Scientist: The target is the fatty acid-binding protein 12-like sequence from Ptychodera flava: MSNLVGKWKGDHSENMENFLKAIGVGDAAKKVAESDNVSVEISVSGDGTWTIDTVGGIVKKNKIIFKPGVPFEDVRPGSKTEKIVVTLEDDKLITKPVDNPDGASSVWQVVDGHAILAVTKGDVTAKRIFNKV

The starting antibody Fv, numbered sequentially along its heavy chain (HC) and light chain (LC), is: VH: DVQLQESGPSLVKPSQTLSLTCSVTGDSIGQIGWSWIRKFPGNRLEYMGYVDYKGRKAYNPSLKSRISITRDTSKNQYYLDLNSVTTEDTATYYCANYGLAYWGQGTLVTVSA VL: DIVLTQSPATLSVTPGNSVSLSCRASQSVEDKLHWYQQKSHESPRLLIKYANKLDSGIPSRFSGSGSGTDFTLSINSVETEDFGMYFCQQDEEDIDTFGGGTKLEIK

This is the structural model for those sequences.
Amino acid sequence: MSNLVGKWKGDHSENMENFLKAIGVGDAAKKVAESDNVSVEISVSGDGTWTIDTVGGIVKKNKIIFKPGVPFEDVRPGSKTEKIVVTLEDDKLITKPVDNPDGASSVWQVVDGHAILAVTKGDVTAKRIFNKV
Amino acid sequence: DVQLQESGPSLVKPSQTLSLTCSVTGDSIGQIGWSWIRKFPGNRLEYMGYVDYKGRKAYNPSLKSRISITRDTSKNQYYLDLNSVTTEDTATYYCANYGLAYWGQGTLVTVSA
Amino acid sequence: DIVLTQSPATLSVTPGNSVSLSCRASQSVEDKLHWYQQKSHESPRLLIKYANKLDSGIPSRFSGSGSGTDFTLSINSVETEDFGMYFCQQDEEDIDTFGGGTKLEIK
């Protein structure tokens, strides 16, 4: 079973200001996104459907539901509606835009008992580090 | 700097619809959620509802049949419509971001015959 | 609905003294409790977020404490510009609620 499954609470972030600049968000979004008070629940149902349920940060509440490898439409911070796909490789959830190779990508993984969300736009990568609840 | 400014009528008659606009500068409204709050005479604050960055809405149940919050990201504005007002809807109306860190100046709306 | 009860309703203080304002939630809001100041003819101003985190630009004489259901805003050595209304607010649920406020006035 994936080590990502569970409840996670944000602890701190690295380089988030530069990433937010790279995706073009404004000052109100930056102030909210720089807050470490974010909670995430990652779960998988019996049919292989994943849910990532986020509370706090820019989104206040946001839930995405997907099957690995199956594209779906979403609206992400700093963006319009776009088609994305999430794949599962080596216990990592990798999110990439389908039709926009220059779009932001992300990786969820567990390192030393911490969940790490790495987000990348161009050559700028930021991380948010989470503790297990 | 993010700035918010409410605009709309200062006087509305009972049974009419109260319509307000929040104009946002210094930030794109498509990036985060935005709220409406009102302050009644006597200093009671009421959270009315929000529209989030995906355009999804949530409304205070006490207002749910009467309230609509919409947005126009091309104009960088979001809106409040409150139907069937009564004198009890007299209040100062504020727009704010969803985290309530940035507020407009507020606009007093009086509901009176 | 989560009800926030603030006490006292009015607090009279001589400048230079310290005060504490109480906010009690009807059910746990964890740390999702925030404090605002509103002076006459002004918009609310965020002071404390997440129970105890001072917002940028807020003087260090303000502090917050508590979790779950019981929260306190403290003002060490009240200054004349501190008089006005103080509100607590929770965002544990989709629809935020505010406390009824505490009026801080000169004794």
């Amino acid at each position: 079973m994936s080590n990502l499954v569970g409840k996670w609470k944000g602890d701190h972030s690295e380089n988030m200001e530069n990433f937010l600049k790279a995706i073009g968000v404004g000052d109100a979004a930056k102030k909210v996104a720089e807050s470490d008070n974010v909670s995430v629940e990652i779960s998988v149902s019996g049919d292989g459907t994943w849910t990532i349920d986020t509370v706090g940060g820019i989104v206040k509440k946001n839930k995405i539901i997907f099957k690995p490898g199956v594209p779906f439409e979403d609206v992400r911070p700093g963006s319009k509606t776009e088609k994305i796909v999430v794949t599962l490789e080596d216990d990592k959830l990798i999110t990439k835009p389908v039709d926009n190779p220059d779009g932001a990508s992300s990786v969820w993984q567990v390192v030393d008992g911490h969940a790490i969300l790495a987000v990348t736009k161009g050559d700028v990568t930021a991380k948010r580090i989470f503790n297990k609840v | 700097d993010v700035q918010l400014q409410e605009s709309g009528p200062s006087l509305v008659k009972p049974s009419q619809t109260l319509s307000l606009t929040c104009s946002v500068t210094g930030d794109s409204i498509g990036q985060i959620g935005w709220s409406w709050i009102r302050k009644f005479p006597g200093n009671r604050l009421e959270y009315m509802g929000y529209v989030d960055y995906k355009g999804r809405k949530a409304y205070n149940p006490s207002l749910k049949s009467r309230i609509s919050i919409t947005r126009d990201t091309s104009k960088n504005q979001y809106y409040l419509d409150l139907n069937s007002v009564t004198t009890e809807d007299t209040a100062t109306y504020y727009c704010a971001n969803y985290g309530l860190a940035y507020w407009g100046q507020g606009t007093l709306v009086t509901v009176s015959a | 609905d989560i009800v926030l009860t603030q006490s006292p309703a009015t607090l009279s203080v001589t400048p230079g003294n310290s005060v504490s304002l109480s906010c009690r939630a009807s059910q746990s809001v964890e740390d999702k409790l925030h404090w605002y100041q509103q002076k006459s003819h002004e918009s609310p101003r965020l002071l404390i977020k997440y129970a105890n985190k001072l917002d940028s630009g807020i003087p260090s004489r303000f502090s917050g404490s508590g979790s779950g259901t019981d929260f306190t805003l403290s003002i060490n050595s009240v200054e004349t510009e501190d008089f006005g209304m103080y509100f607590c607010q929770q965002d544990e649920e989709d629809i935020d609620t505010f406390g009824g406020g505490t009026k801080l006035e000169i004794k």

Colleague: All structures and binding effects here come from a computer model, not from measurement.

Scientist: What does LC Tyr50Leu do in the first round?

Colleague: Predicted affinity falls. Both side chains lie against target Asn37, and new contacts appear elsewhere, including a hydrogen bond from LC Asp91 to that asparagine. The contacts don't explain the drop, though a flat, partly polar ring may suit this polar neighbor better. Tyrosine stays.

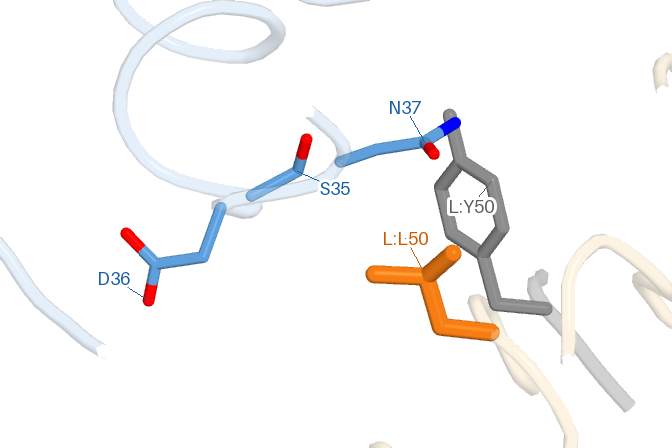
LC Tyr50Leu near target Ser35, Asp36 and Asn37, with the old side chain gray, the new one orange and the target blue. The close-ups each come from a single predicted structure, whose polar contacts are dashed; the discussion ignores those that don't recur across predictions.

Scientist: And LC Lys32Phe?

Colleague: Predicted binding is about the same. The lysine has no stable contact, and phenylalanine only grazes target Lys9, Asn37 and Ser39, a polar patch that probably offers little to a hydrophobic ring. The baseline keeps lysine.

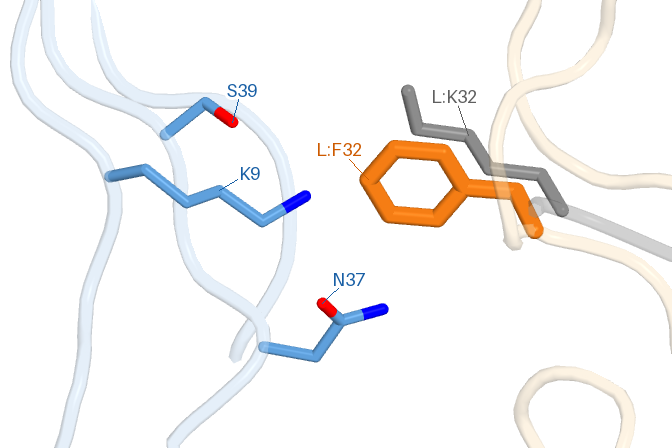
LC Lys32Phe beside target Lys9, Asn37 and Ser39.

Scientist: What about HC Asp27Arg?

Colleague: The design is far less likely to bind, by the model. This CDR-H1 aspartate rests on target Gly26 and Ala28 and hydrogen-bonds to the backbone of Ala28 and Ala29. A helix begins there, and its free NH groups should welcome a carboxylate. With the long, positive arginine, the model cannot place the antibody reliably, so aspartate stays.

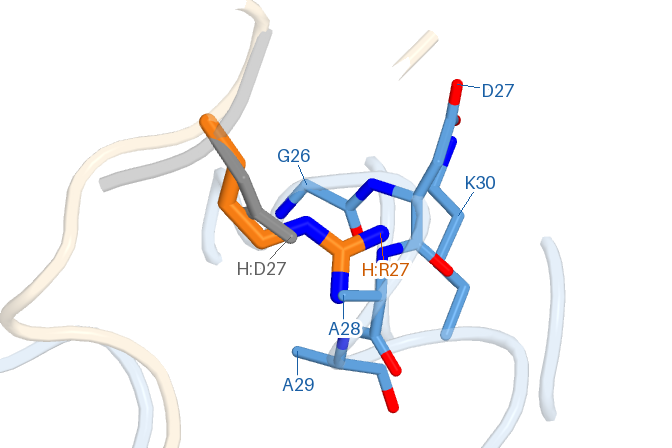
HC Asp27Arg laid onto the baseline pose, near target Gly26 through Lys30.

Scientist: How does HC Tyr98Pro fare?

Colleague: Predicted affinity hardly moves. In CDR-H3, the tyrosine hydrogen-bonds to the backbone of target Gly57 and leans on Lys60, while proline merely brushes Lys60. The ring and its bond seem dispensable, but the swap is not carried forward.

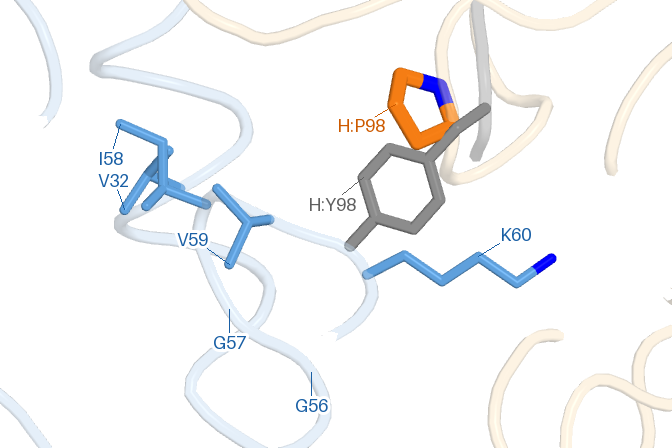
HC Tyr98Pro near target Val32 and Gly56 through Lys60.

Scientist: And HC Tyr98Trp?

Colleague: It is expected to make little difference. Tryptophan gives up the Gly57 bond and lies against target Ile58 and Lys60, while HC Ala101 gains contact with target Lys31. Two very different shapes are tolerated, which suggests a loose fit here. Tyrosine remains.

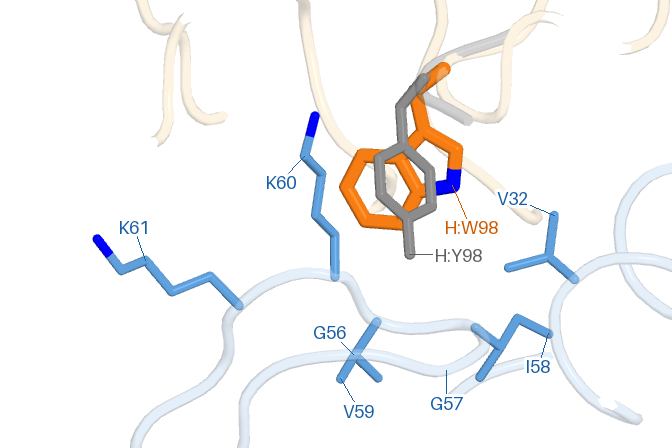
HC Tyr98Trp near target Val32 and Gly56 through Lys61.

Scientist: What happens with HC Asp27Ser?

Colleague: Predicted affinity falls sharply, and the model finds no convincing way to seat the antibody. Serine can form hydrogen bonds, but it is shorter and uncharged, so it probably cannot reproduce aspartate's hold on the backbone of target Ala28 and Ala29. The swap is dropped.

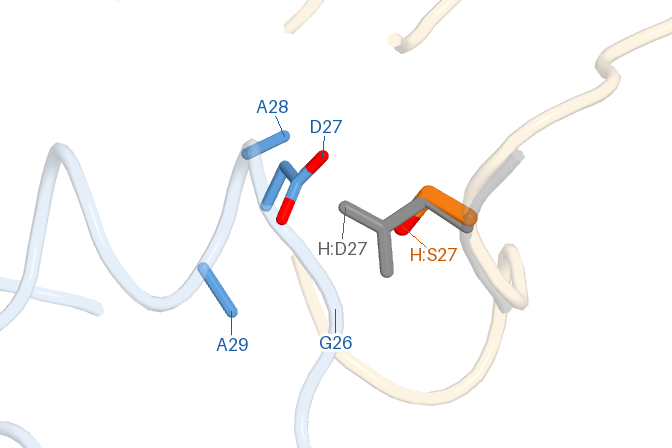
HC Asp27Ser laid onto the baseline pose, near target Gly26 through Ala29.

Scientist: What does HC Tyr102Gln do?

Colleague: It is computed to be strongly unfavorable. The tyrosine covers target Ala28 and Lys31 on that same helix, and with glutamine the binding arrangement becomes uncertain. A flexible amide is presumably a poor substitute for a broad ring against a methyl group and lysine's carbon chain. We keep tyrosine.

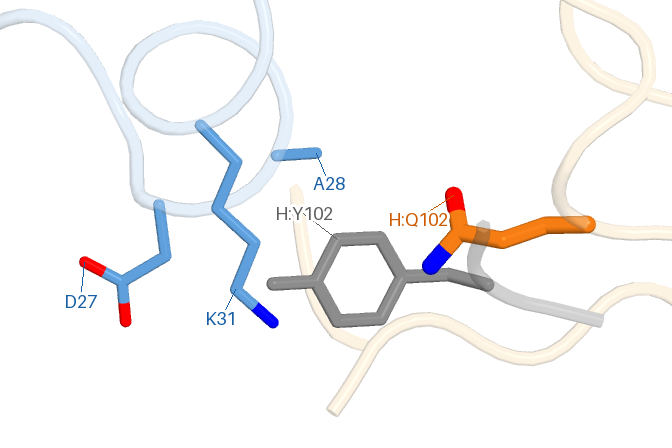
HC Tyr102Gln beside target Asp27, Ala28 and Lys31.

Scientist: How about HC Gly30Leu?

Colleague: Predicted affinity rises. Glycine makes no lasting contact, whereas leucine settles against target Gly78 and forms a backbone-to-backbone hydrogen bond with it. Engaging this loop apparently outweighs the loss of HC Tyr53's bond to the backbone of target Val75. This becomes the baseline.

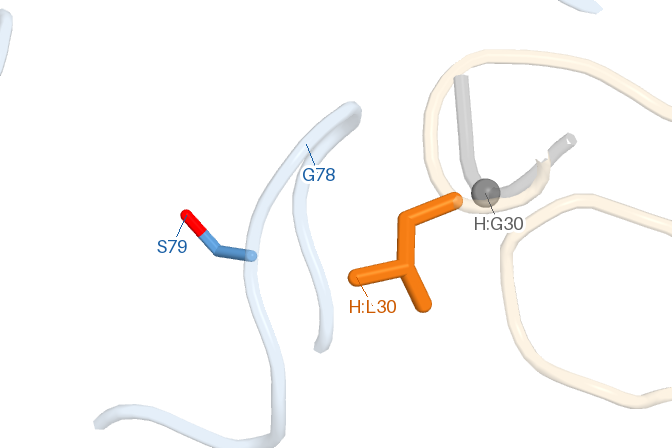
HC Gly30Leu beside target Gly78 and Ser79.

Scientist: On that baseline, what does HC Gly99Ser do?

Colleague: The variant is predicted to bind more weakly. Neither residue holds a contact with the target, so the cause is unclear. CDR-H3 may need glycine's small size or backbone freedom. Glycine stays.

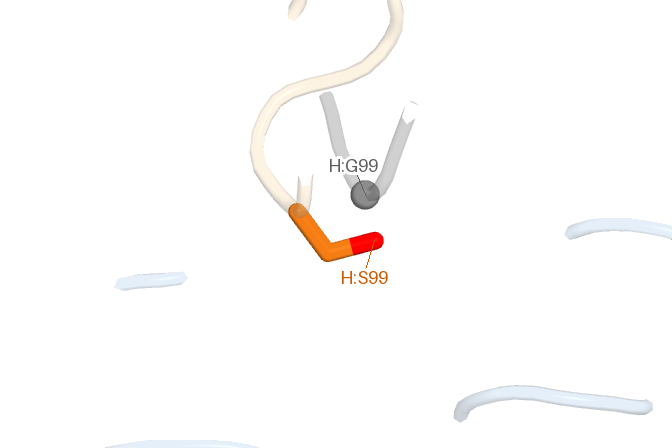
HC Gly99Ser, with no target residue close enough to draw.

Scientist: And HC Tyr98Asp?

Colleague: That is expected to hurt. Aspartate touches target Lys60, as tyrosine does in this baseline, but forms no salt bridge. Since proline and tryptophan are tolerated, the likelier problem is shielding a charge from water without a partner, rather than losing the ring. Tyrosine is kept.

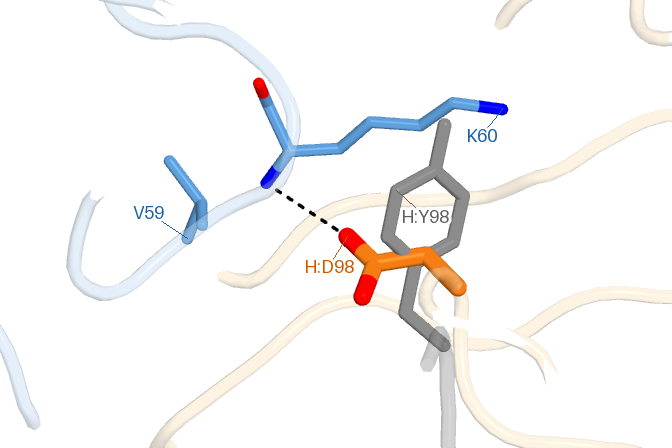
HC Tyr98Asp beside target Val59 and Lys60.

Scientist: What comes of HC Asp27Thr?

Colleague: The design is predicted to bind much more weakly. Aspartate now hydrogen-bonds to the backbone of target Gly26, Ala28 and Ala29, while threonine sustains no contact. Taken with arginine and serine, this points to a need for the carboxylate's charge and geometry. Aspartate remains.

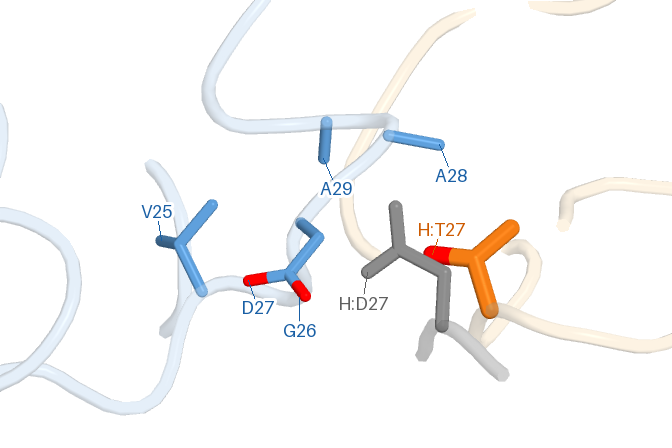
HC Asp27Thr near target Val25 through Ala29.

Scientist: What about LC Asp55Gly?

Colleague: Binding becomes less likely, by the model. The salt bridge to target Lys31 disappears, and glycine offers nothing in its place. Elsewhere, HC Asp27 and HC Arg56 lose their bonds to the backbone of target Ala29 and Lys61, respectively, and HC Ile32 leaves target Ile58. The bridge may steady the whole interface, and the baseline retains it.

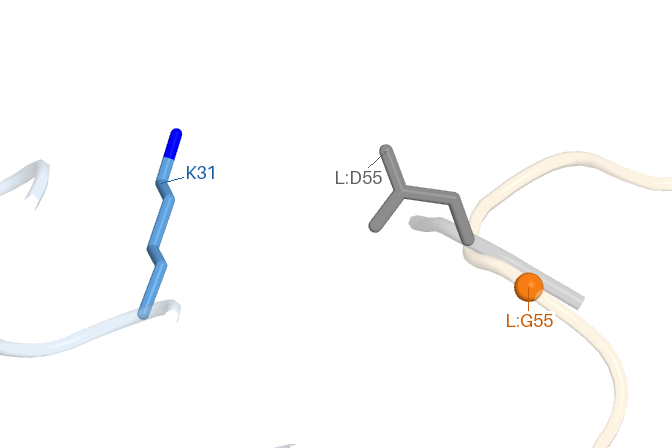
LC Asp55Gly beside target Lys31.

Scientist: How does HC Gln31Tyr turn out?

Colleague: It is computed to be favorable. Glutamine hydrogen-bonds to the backbone of target Gly24 and touches Val25 and Ala29. Tyrosine bonds to the Ile23 backbone instead and spreads across Val25, Pro77 and Gly78, while HC Ile32 gains target Val32. The ring seems well suited to spanning nonpolar surfaces on two loops. It joins the baseline.

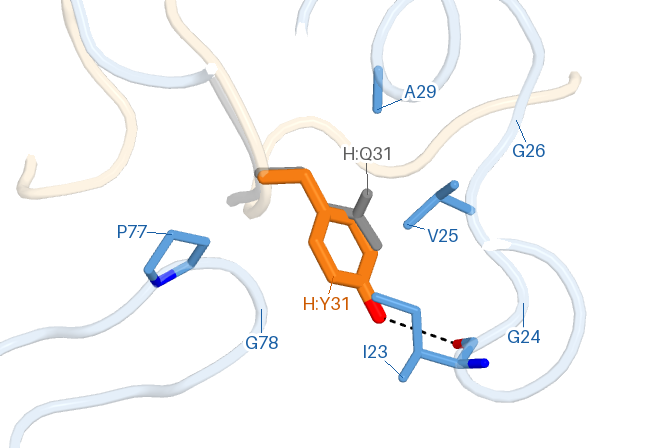
HC Gln31Tyr near target Ile23 through Gly26, Ala29, Pro77 and Gly78.

Scientist: And LC Ser56Asn?

Colleague: Predicted affinity is essentially unchanged. Serine only skims target Lys31, and asparagine has no persistent contact, so little seems to be at stake. HC Asp52 picks up contact with target Val59, without evident benefit. Serine stays.

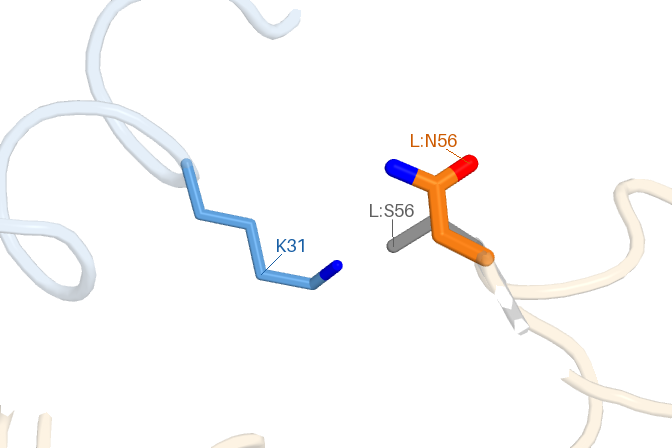
LC Ser56Asn beside target Lys31.

Scientist: What does LC Glu92Trp do?

Colleague: By the model, binding is about as likely as before. Neither side chain engages the target. LC Lys32 gains a hydrogen bond to target Asn37 but also nears the positive Lys9, and those effects may cancel. Glutamate is retained.

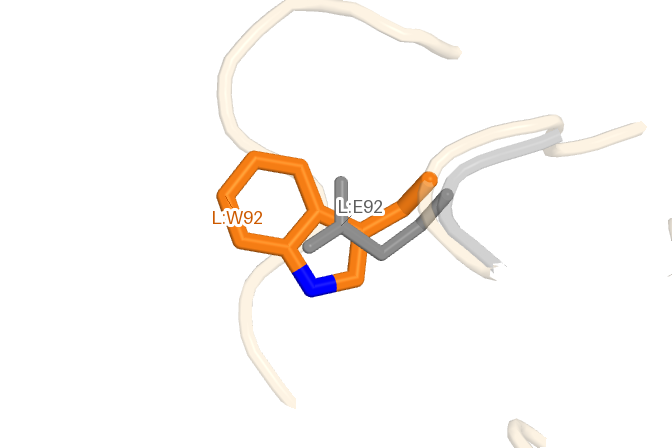
LC Glu92Trp, with no target residue close enough to draw.

Scientist: And HC Ala101Phe?

Colleague: This variant is predicted to bind more tightly. Alanine touches only target Lys31, while phenylalanine reaches Val32 as well, plausibly covering more of the helix's nonpolar face. LC Ser56 also gains a hydrogen bond to Lys31, and HC Asp52 meets target Val59. The swap is carried forward.

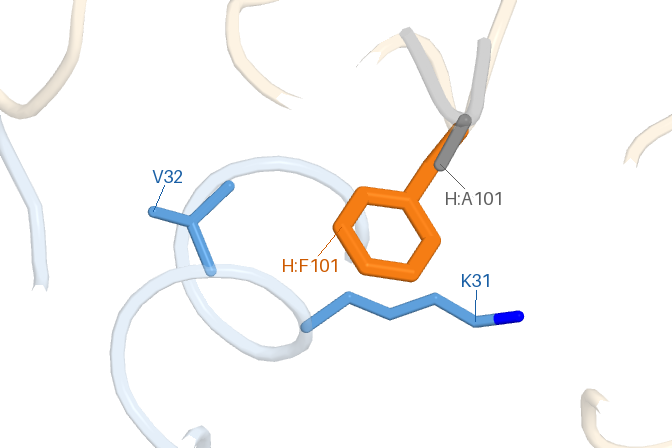
HC Ala101Phe beside target Lys31 and Val32.

Scientist: Which design comes out best overall?

Colleague: The one combining HC Gly30Leu, Gln31Tyr and Ala101Phe. It has a confidently modelled interface and is predicted to bind far more tightly than the starting antibody: VH: DVQLQESGPSLVKPSQTLSLTCSVTGDSILYIGWSWIRKFPGNRLEYMGYVDYKGRKAYNPSLKSRISITRDTSKNQYYLDLNSVTTEDTATYYCANYGLFYWGQGTLVTVSA VL: DIVLTQSPATLSVTPGNSVSLSCRASQSVEDKLHWYQQKSHESPRLLIKYANKLDSGIPSRFSGSGSGTDFTLSINSVETEDFGMYFCQQDEEDIDTFGGGTKLEIK

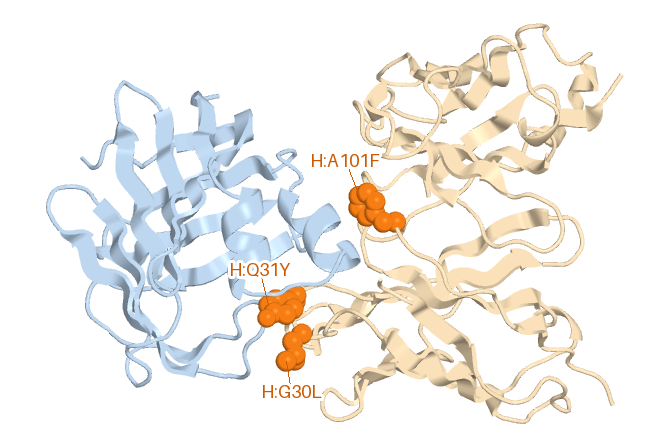
The final complex, with the target pale blue, the binder pale orange and the changed side chains as orange spheres.

Scientist: So what does this target want from a binder?

Colleague: The predictions favor a firm hold on the helix around target Ala28. That means aspartate at HC 27 for the exposed backbone, aromatic rings at HC 101 and 102 for the helix surface, and an acid at LC 55 for Lys31. They also favor leucine at HC 30 and tyrosine at HC 31, covering target Val25, Pro77 and Gly78.

The modelled interface includes salt bridges from HC Lys54 to target Asp74 and from LC Asp96 to target Lys60, and HC Ile32 and Tyr53 supply packing, though no round tests these residues.

The predictions argue against replacing HC Asp27 or Tyr102 above all, and also against removing LC Asp55, putting aspartate at HC 98, serine at HC 99 or leucine at LC 50. Added bulk is expected to help where it meets nonpolar target surface, and to do little at the fringe, as at LC 32 and 92.